Biochemist: The target is ThiS, a thiamine biosynthesis protein from Actinobacteria bacterium RBG_13_35_12. How can a nanobody grip a site that mixes greasy side chains with charges of both signs and exposed backbone?

Target: MLRIDLKFAGYFRKFIKEEKEYIKISLENPSTVRDILTNFDIDFRKIKVKPIIIVNGHVYSLDYVVKDGDEVILMNMMSGG

Starting nanobody: QVQLQESGGGLVQAGGSLRVSCAASGRTSSLKVMAWFRQAPGKEREFLAAMLRGDLRVYGDSVRGRFTISRDYAKNSVDLQLDGLRPEDTAVYYCAASYRVGGILYAESYAYWGQGTQVTVSS

A model of the two together, with the target as the first chain:
């Protein structure tokens, strides 16, 4: 049983009402961030913003495989303006 | 349209366990999330746990480690196992569901609700 904390920030906040609130997620098996987000019905084909995945303060891709105790933040890249 | 029916509530001694079940009927194949909330007298509904597609489980902070959400495919239900019950857990337990995944921690995000099942924990 893997337990992780997930936070949606920026553009992705529409899946959580409060930007600062972490969702505590339990997983039976190791999963990529991409696979976890599929369960939140996020369709990256329709989303034009590029995601940033922050795990325990470090930047990773959607293919990062989560580990027990990870703190994962999904946010968008800020525009250059 | 979705109809939700909770069952399994009752009276239990402190330290005891109960299993509450939520059976869904109607257009259930498009549901994205089913969740459990509770409401004690004079309080707002409190998020307990949610089951998303792919058996992804989300828990509220206050019940993490004591309550376990699961899906029973044979009964077409989402169940909440309540362990280590305390008098403070006394409440009406509600099942909720939505076709959308957004704001899952908040009661106002859910379109469908059951009538609730009473859980009473005596000292």
């Amino acid at each position: 049983m893997l337990r992780i904390d997930l936070k949606f920030a920026g553009y992705f906040r529409k899946f959580i009402k409060e930007e600062k609130e972490y969702i505590k997620i339990s997983l039976e098996n190791p999963s990529t961030v991409r696979d976890i987000l599929t369960n939140f019905d996020i369709d990256f084909r329709k989303i034009k913003v590029k995601p940033i995945i922050i795990v325990n303060g470090h930047v990773y891709s959607l293919d990062y495989v989560v580990k027990d105790g990870d703190e994962v933040i999904l946010m968008n890249m800020m525009s250059g303006g | 349209q979705v109809q939700l029916q909770e069952s399994g509530g009752g009276l239990v001694q402190a330290g005891g366990s109960l299993r509450v079940s939520c059976a869904a009927s109607g257009r259930t194949s498009s549901l994205k999330v089913m969740a459990w909330f509770r409401q004690a007298p004079g309080k707002e509904r409190e998020f307990l746990a949610a089951m998303l597609r792919g058996d992804l489980r989300v828990y509220g902070d206050s019940v993490r480690g004591r309550f376990t959400i699961s899906r029973d495919y044979a009964k077409n239900s989402v169940d909440l196992q309540l362990d280590g019950l305390r008098p403070e857990d006394t409440a009406v337990y509600y099942c909720a569901a939505s076709y959308r995944v957004g704001g899952i921690l908040y009661a106002e995000s859910y379109a469908y609700w059951g009538q609730g099942t009473q859980v009473t924990v005596s000292s």

Structural biologist: All structures and binding outcomes here are computed, not measured. Numbering is sequential along each chain. Initially, the binder's CDR2 lies along the target strand from I23 to L27 and against N39 and F40, while CDR3 reaches target F15 and K17.

Biochemist: Could Y to S at position 106 weaken the interaction?

Structural biologist: Unlikely; predicted binding stays similar, so the baseline stands. This CDR3 tyrosine rests against target K17, which serine only grazes. The ring seems dispensable at this stage.

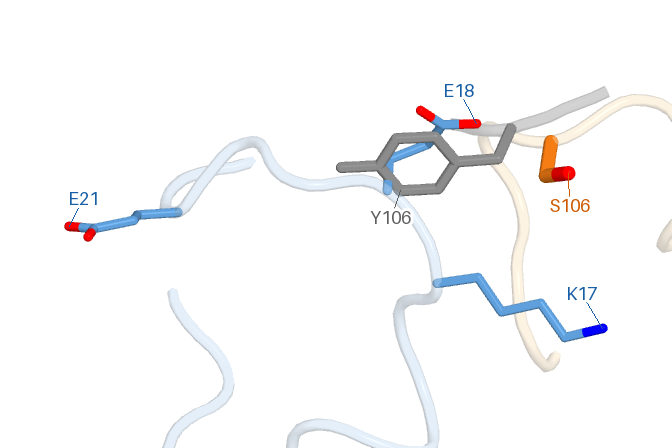
Y to S at position 106 near target K17 and E18, with the old side chain gray, the new orange and the target blue. Here and below, any dashes link polar atoms that lie close in one sampled model; the discussion ignores those that don't recur across predictions.

Biochemist: Do R to H at position 57, V to I at 58, I to L at 104 and Y to H at 106 reduce affinity?

Structural biologist: No, predicted affinity holds, and the baseline stays. Binder I58 and L104 gain contact with target F40, but salt bridges to target E28 and K17 disappear. Gains and losses may cancel.

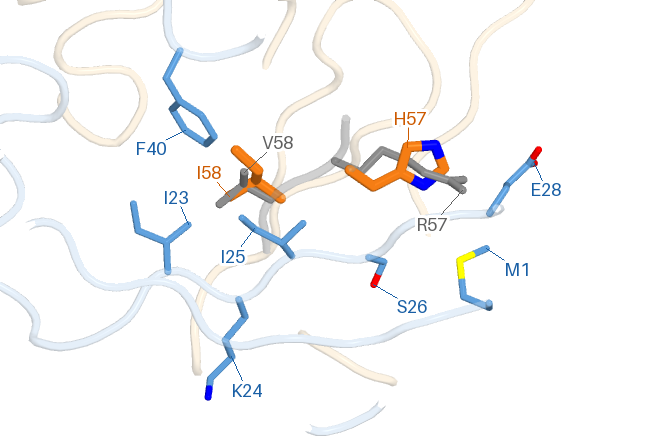
R to H at position 57 and V to I at 58, with target I23, S26, E28 and F40.

Biochemist: I wonder whether R to T at position 53, G to F at 103, L to K at 105 and Y to E at 106 make a weaker binder.

Structural biologist: Far weaker, by prediction, with no reliable placement on the target. Binder G103 had a backbone hydrogen bond to target F15, which a bulky replacement might disturb, but no single edit can be blamed.

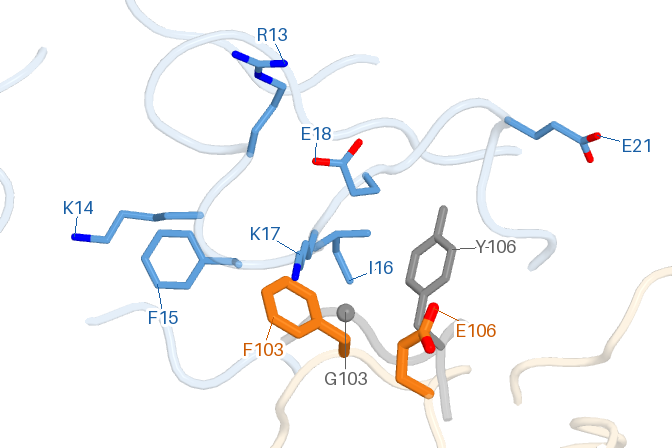
G to F at position 103 and Y to E at 106, with target F15, K17 and E18.

Biochemist: Is Y to W at position 106 an improvement?

Structural biologist: No, it is predicted to be on par, and we keep the starting design. Tryptophan leans on target K17 as tyrosine does, so a larger ring apparently adds little.

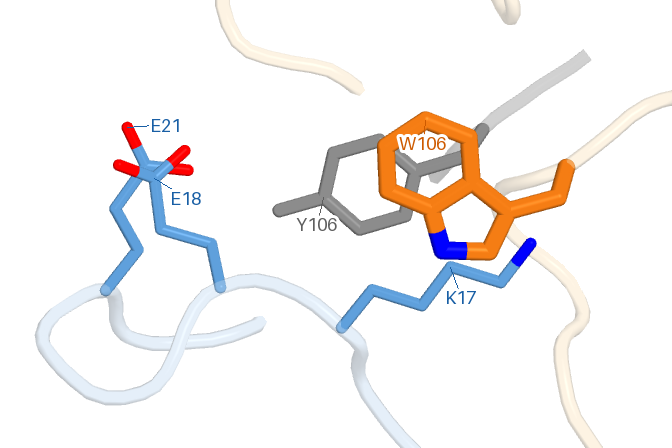
Y to W at position 106, with target K17 and E18.

Biochemist: Could Y to S at position 59 weaken the interaction?

Structural biologist: Unlikely; it is predicted to strengthen it greatly, and becomes the baseline. Either residue pairs backbone to backbone with target K24. Elsewhere, binder R53, L56 and V101 gain contacts with target N39, I36 and D41 respectively, though the salt bridge to K17 goes. Perhaps losing the ring lets CDR2 settle better.

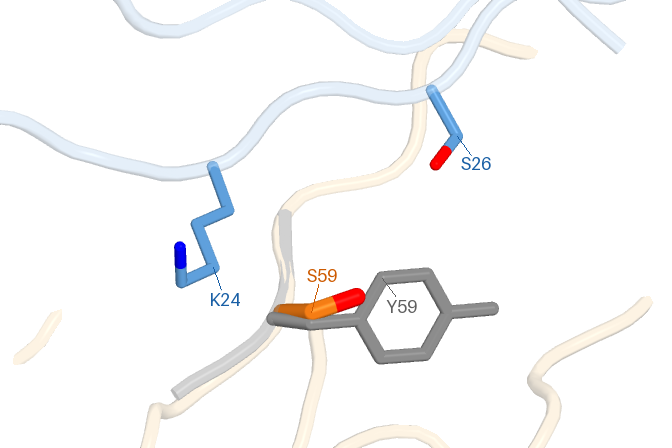
Y to S at position 59, with target K24 and S26.

Biochemist: Do L to V at position 56, R to M at 57, R to D at 100 and L to M at 105 reduce affinity?

Structural biologist: No, they raise predicted affinity, and all carry forward. Binder V56 keeps the hydrophobic contacts with target I25, L27 and I36, releasing N39 and F40. Binder M57 trades the E28 salt bridge for contact with target M1 and L27, retaining its backbone bond to S26. In CDR3, M105 adds a backbone hydrogen bond to target E18, while D100 makes no lasting contact. The credit cannot be divided.

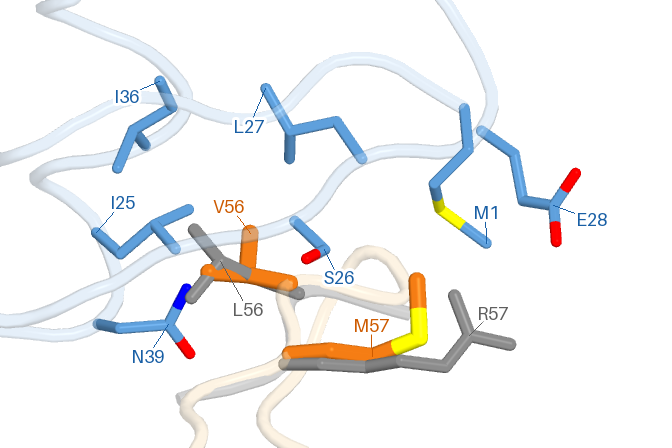
R to M at position 57 and L to V at 56, with target M1, I25, L27 and I36.

Biochemist: Would R to Q at position 53, V to T at 58, S to W at 59 and G to L at 103 make a weaker binder?

Structural biologist: Much weaker, the prediction says, and no trustworthy pose emerges. Threonine puts a hydroxyl where binder V58 met greasy target I23, and bulk arrives at two small positions. Any of these could hurt.

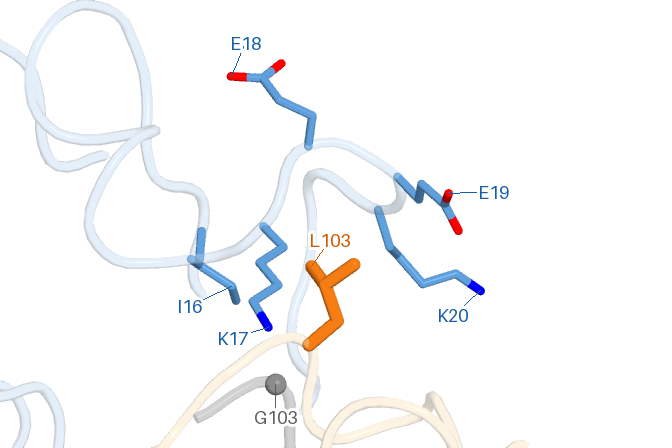
G to L at position 103, with target K17 and E18.

Biochemist: Is the variant with D to Q at position 55, M to I at 57, S to G at 59 and Y to W at 106 an improvement?

Structural biologist: No, a large predicted step backward. Binder I57 loses target M1 and L27, and W106 lacks the hydrogen bonds tyrosine now makes to the target backbone at K17 and E19. Backbone pairing with target K24 and S26 survives, so it seems insufficient alone.

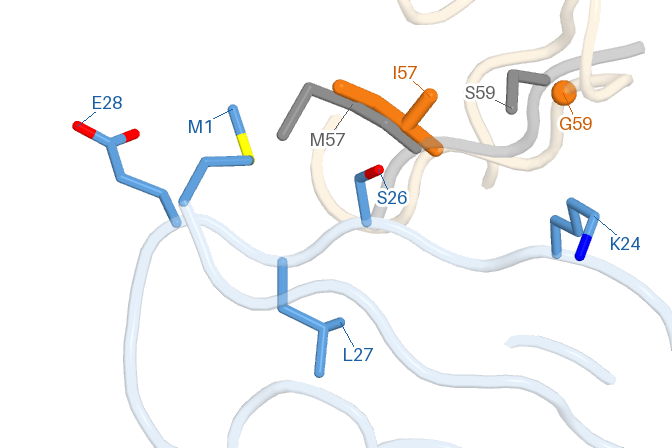
M to I at position 57 and S to G at 59, with target M1, K24, S26 and L27.

Biochemist: Could G to L at position 54, D to N at 55, G to R at 102 and I to F at 104 weaken the interaction?

Structural biologist: Unlikely; together they should strengthen it, and they become the baseline. Binder L54 now covers target T38, and it joins N55 and V56 in backbone hydrogen bonds with target N39. In CDR3, R102 lies against target F15 and K17, while F104 touches both E18 and F40. These gains plausibly outweigh the hydrogen bonds lost by binder R53 and S59.

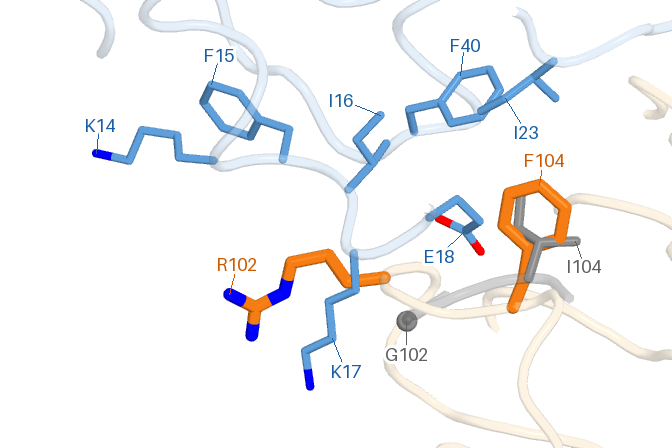
I to F at position 104 and G to R at 102, with target F15, K17, E18 and F40.

Biochemist: Does V to P at position 56 reduce affinity?

Structural biologist: Yes, predicted affinity falls sharply. Proline loses target I25 and I36, and both it and binder N55 lose their hydrogen bonds with target N39. Its missing amide hydrogen and rigid ring probably suit this loop poorly.

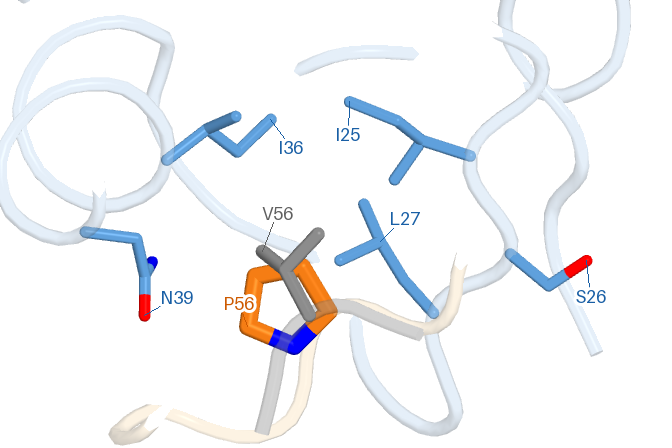
V to P at position 56, with target I25, L27, I36 and N39.

Biochemist: Might Y to E at position 106 make a weaker binder?

Structural biologist: Yes, weaker in the model. Tyrosine lay against target K17 and E18 and bonded to the E19 backbone. Glutamate gives that up and sits near target E18, where repulsion may also explain why binder F104 loses its hold on that residue.

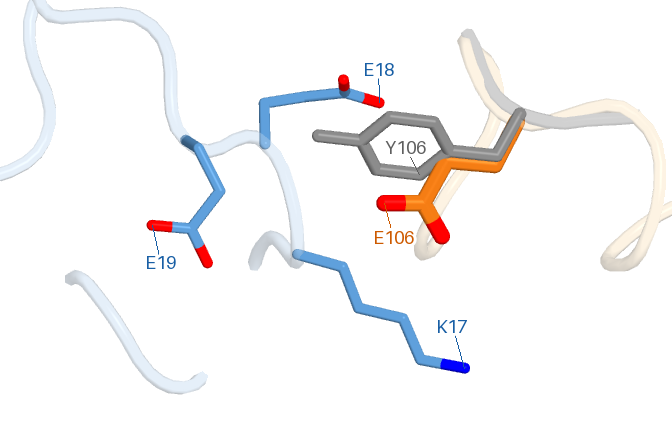
Y to E at position 106, with target K17, E18 and E19.

Biochemist: Do L to K at position 52, L to W at 54, V to L at 56 and S to N at 59 improve on the baseline?

Structural biologist: No, they are a major predicted setback. Binder W54 leaves target T38, K52 puts a charge beside target F40, and the hydrogen bonds from positions 55 and 56 to target N39 vanish. The loop may be crowded.

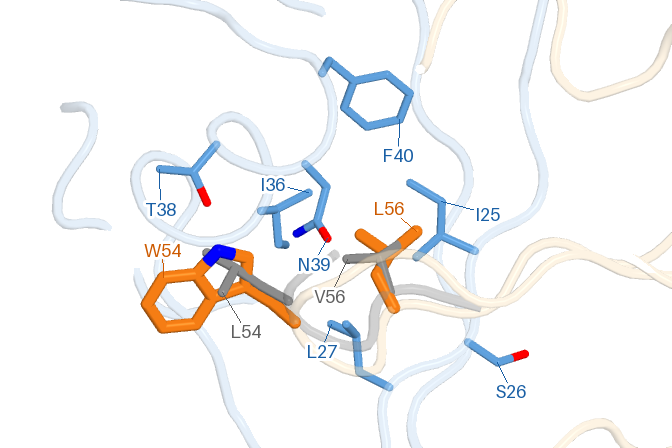
V to L at position 56 and L to W at 54, with target I36, T38, N39 and F40.

Biochemist: Could V to L at position 56 alone weaken the interaction?

Structural biologist: Yes, it likely weakens it greatly. Leucine keeps valine's hydrophobic contacts and adds target F40, yet those same hydrogen bonds to N39 break. Earlier baselines carried leucine, so I infer that its extra length is a problem for the remodelled loop in particular.

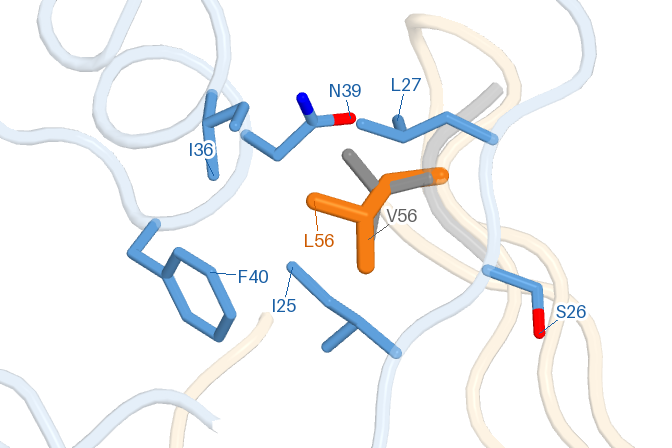
V to L at position 56, with target I25, I36, N39 and F40.

Biochemist: Do L to R at position 54, N to G at 55, R to L at 102 and G to N at 103 reduce affinity?

Structural biologist: Yes, predicted affinity drops. Binder R54 gains a salt bridge to target D35, but V56 loses target I25 and I36, L102 merely brushes F15, and position 103 loses its backbone bond to E18. The new charge pair apparently cannot compensate.

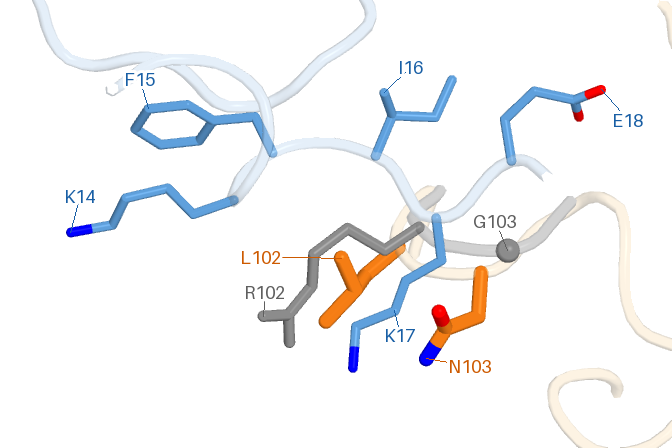
R to L at position 102 and G to N at 103, with target F15, K17 and E18.

Biochemist: I wonder whether K to Y at position 32, L to Y at 52, L to N at 54 and G to R at 103 make a weaker binder.

Structural biologist: Far weaker, as modelled. In CDR1, Y32 replaces the salt bridge to target D41 with hydrogen bonds to the T38 and N39 backbone. Binder R103 finds no stable partner, and V56 again slips off target I25 and I36. The cause cannot be isolated.

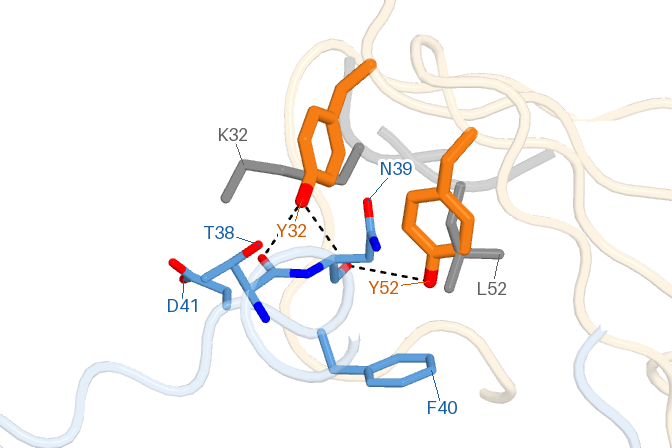
K to Y at position 32 and L to Y at 52, with target N39, F40 and D41.

Biochemist: Is the variant with L to W at position 52, R to T at 53, L to I at 54 and V to P at 101 an improvement?

Structural biologist: No, it is predicted to be far worse, with no dependable pose to explain why. Binder L52 and V101 both touched target F40, so added bulk and rigidity might spoil that fit.

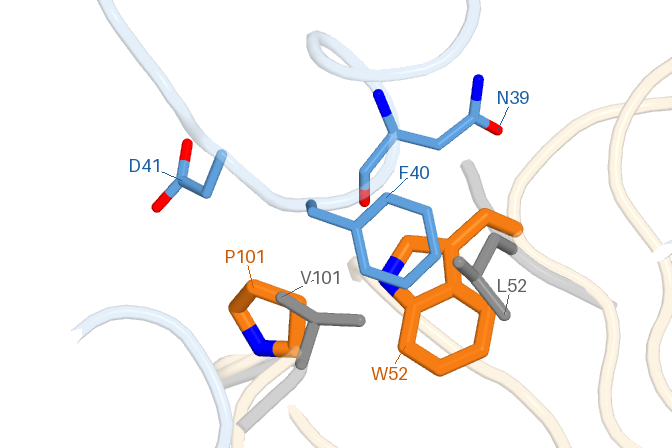
V to P at position 101 and L to W at 52, laid onto the baseline's pose, with target N39, F40 and D41.

Biochemist: Which design comes out best?

Structural biologist: The one from round nine, which retains the edits of rounds five and six. It has a confidently modelled interface and is predicted to bind far better than the start.

Final nanobody: QVQLQESGGGLVQAGGSLRVSCAASGRTSSLKVMAWFRQAPGKEREFLAAMLRLNVMVSGDSVRGRFTISRDYAKNSVDLQLDGLRPEDTAVYYCAASYDVRGFMYAESYAYWGQGTQVTVSS

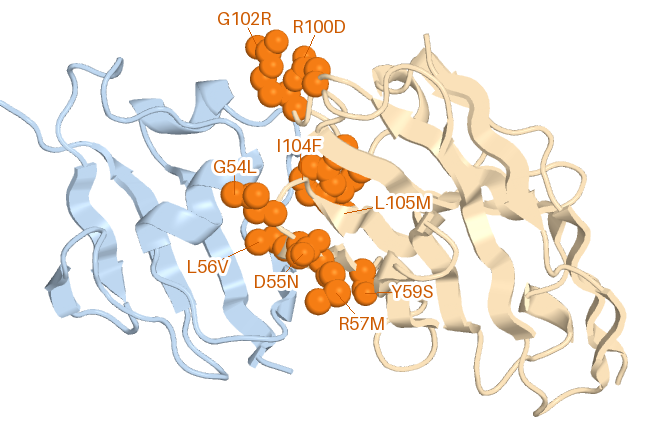
The final complex, with the target pale blue, the binder pale orange and changed side chains as orange spheres.

Biochemist: So what does this target want?

Structural biologist: The predictions favor a compact valine at binder position 56 against target I25, L27 and I36, with positions 54 to 56 hydrogen bonding to N39, and serine over tyrosine at 59. The best design also sets hydrophobic side chains at 52, 101 and 104 around target F40, and at 54, 57 and 58 against T38, L27 and I23. Its K32 pairs with target D41, while R102 through Y106 follow the target from F15 to K20, though these features were mostly tested in groups.

In this design, the predictions argue against proline or leucine at 56 and glutamate at 106. Keeping glycine at 103 also looks prudent: every variant replacing it fares worse, although always alongside other edits.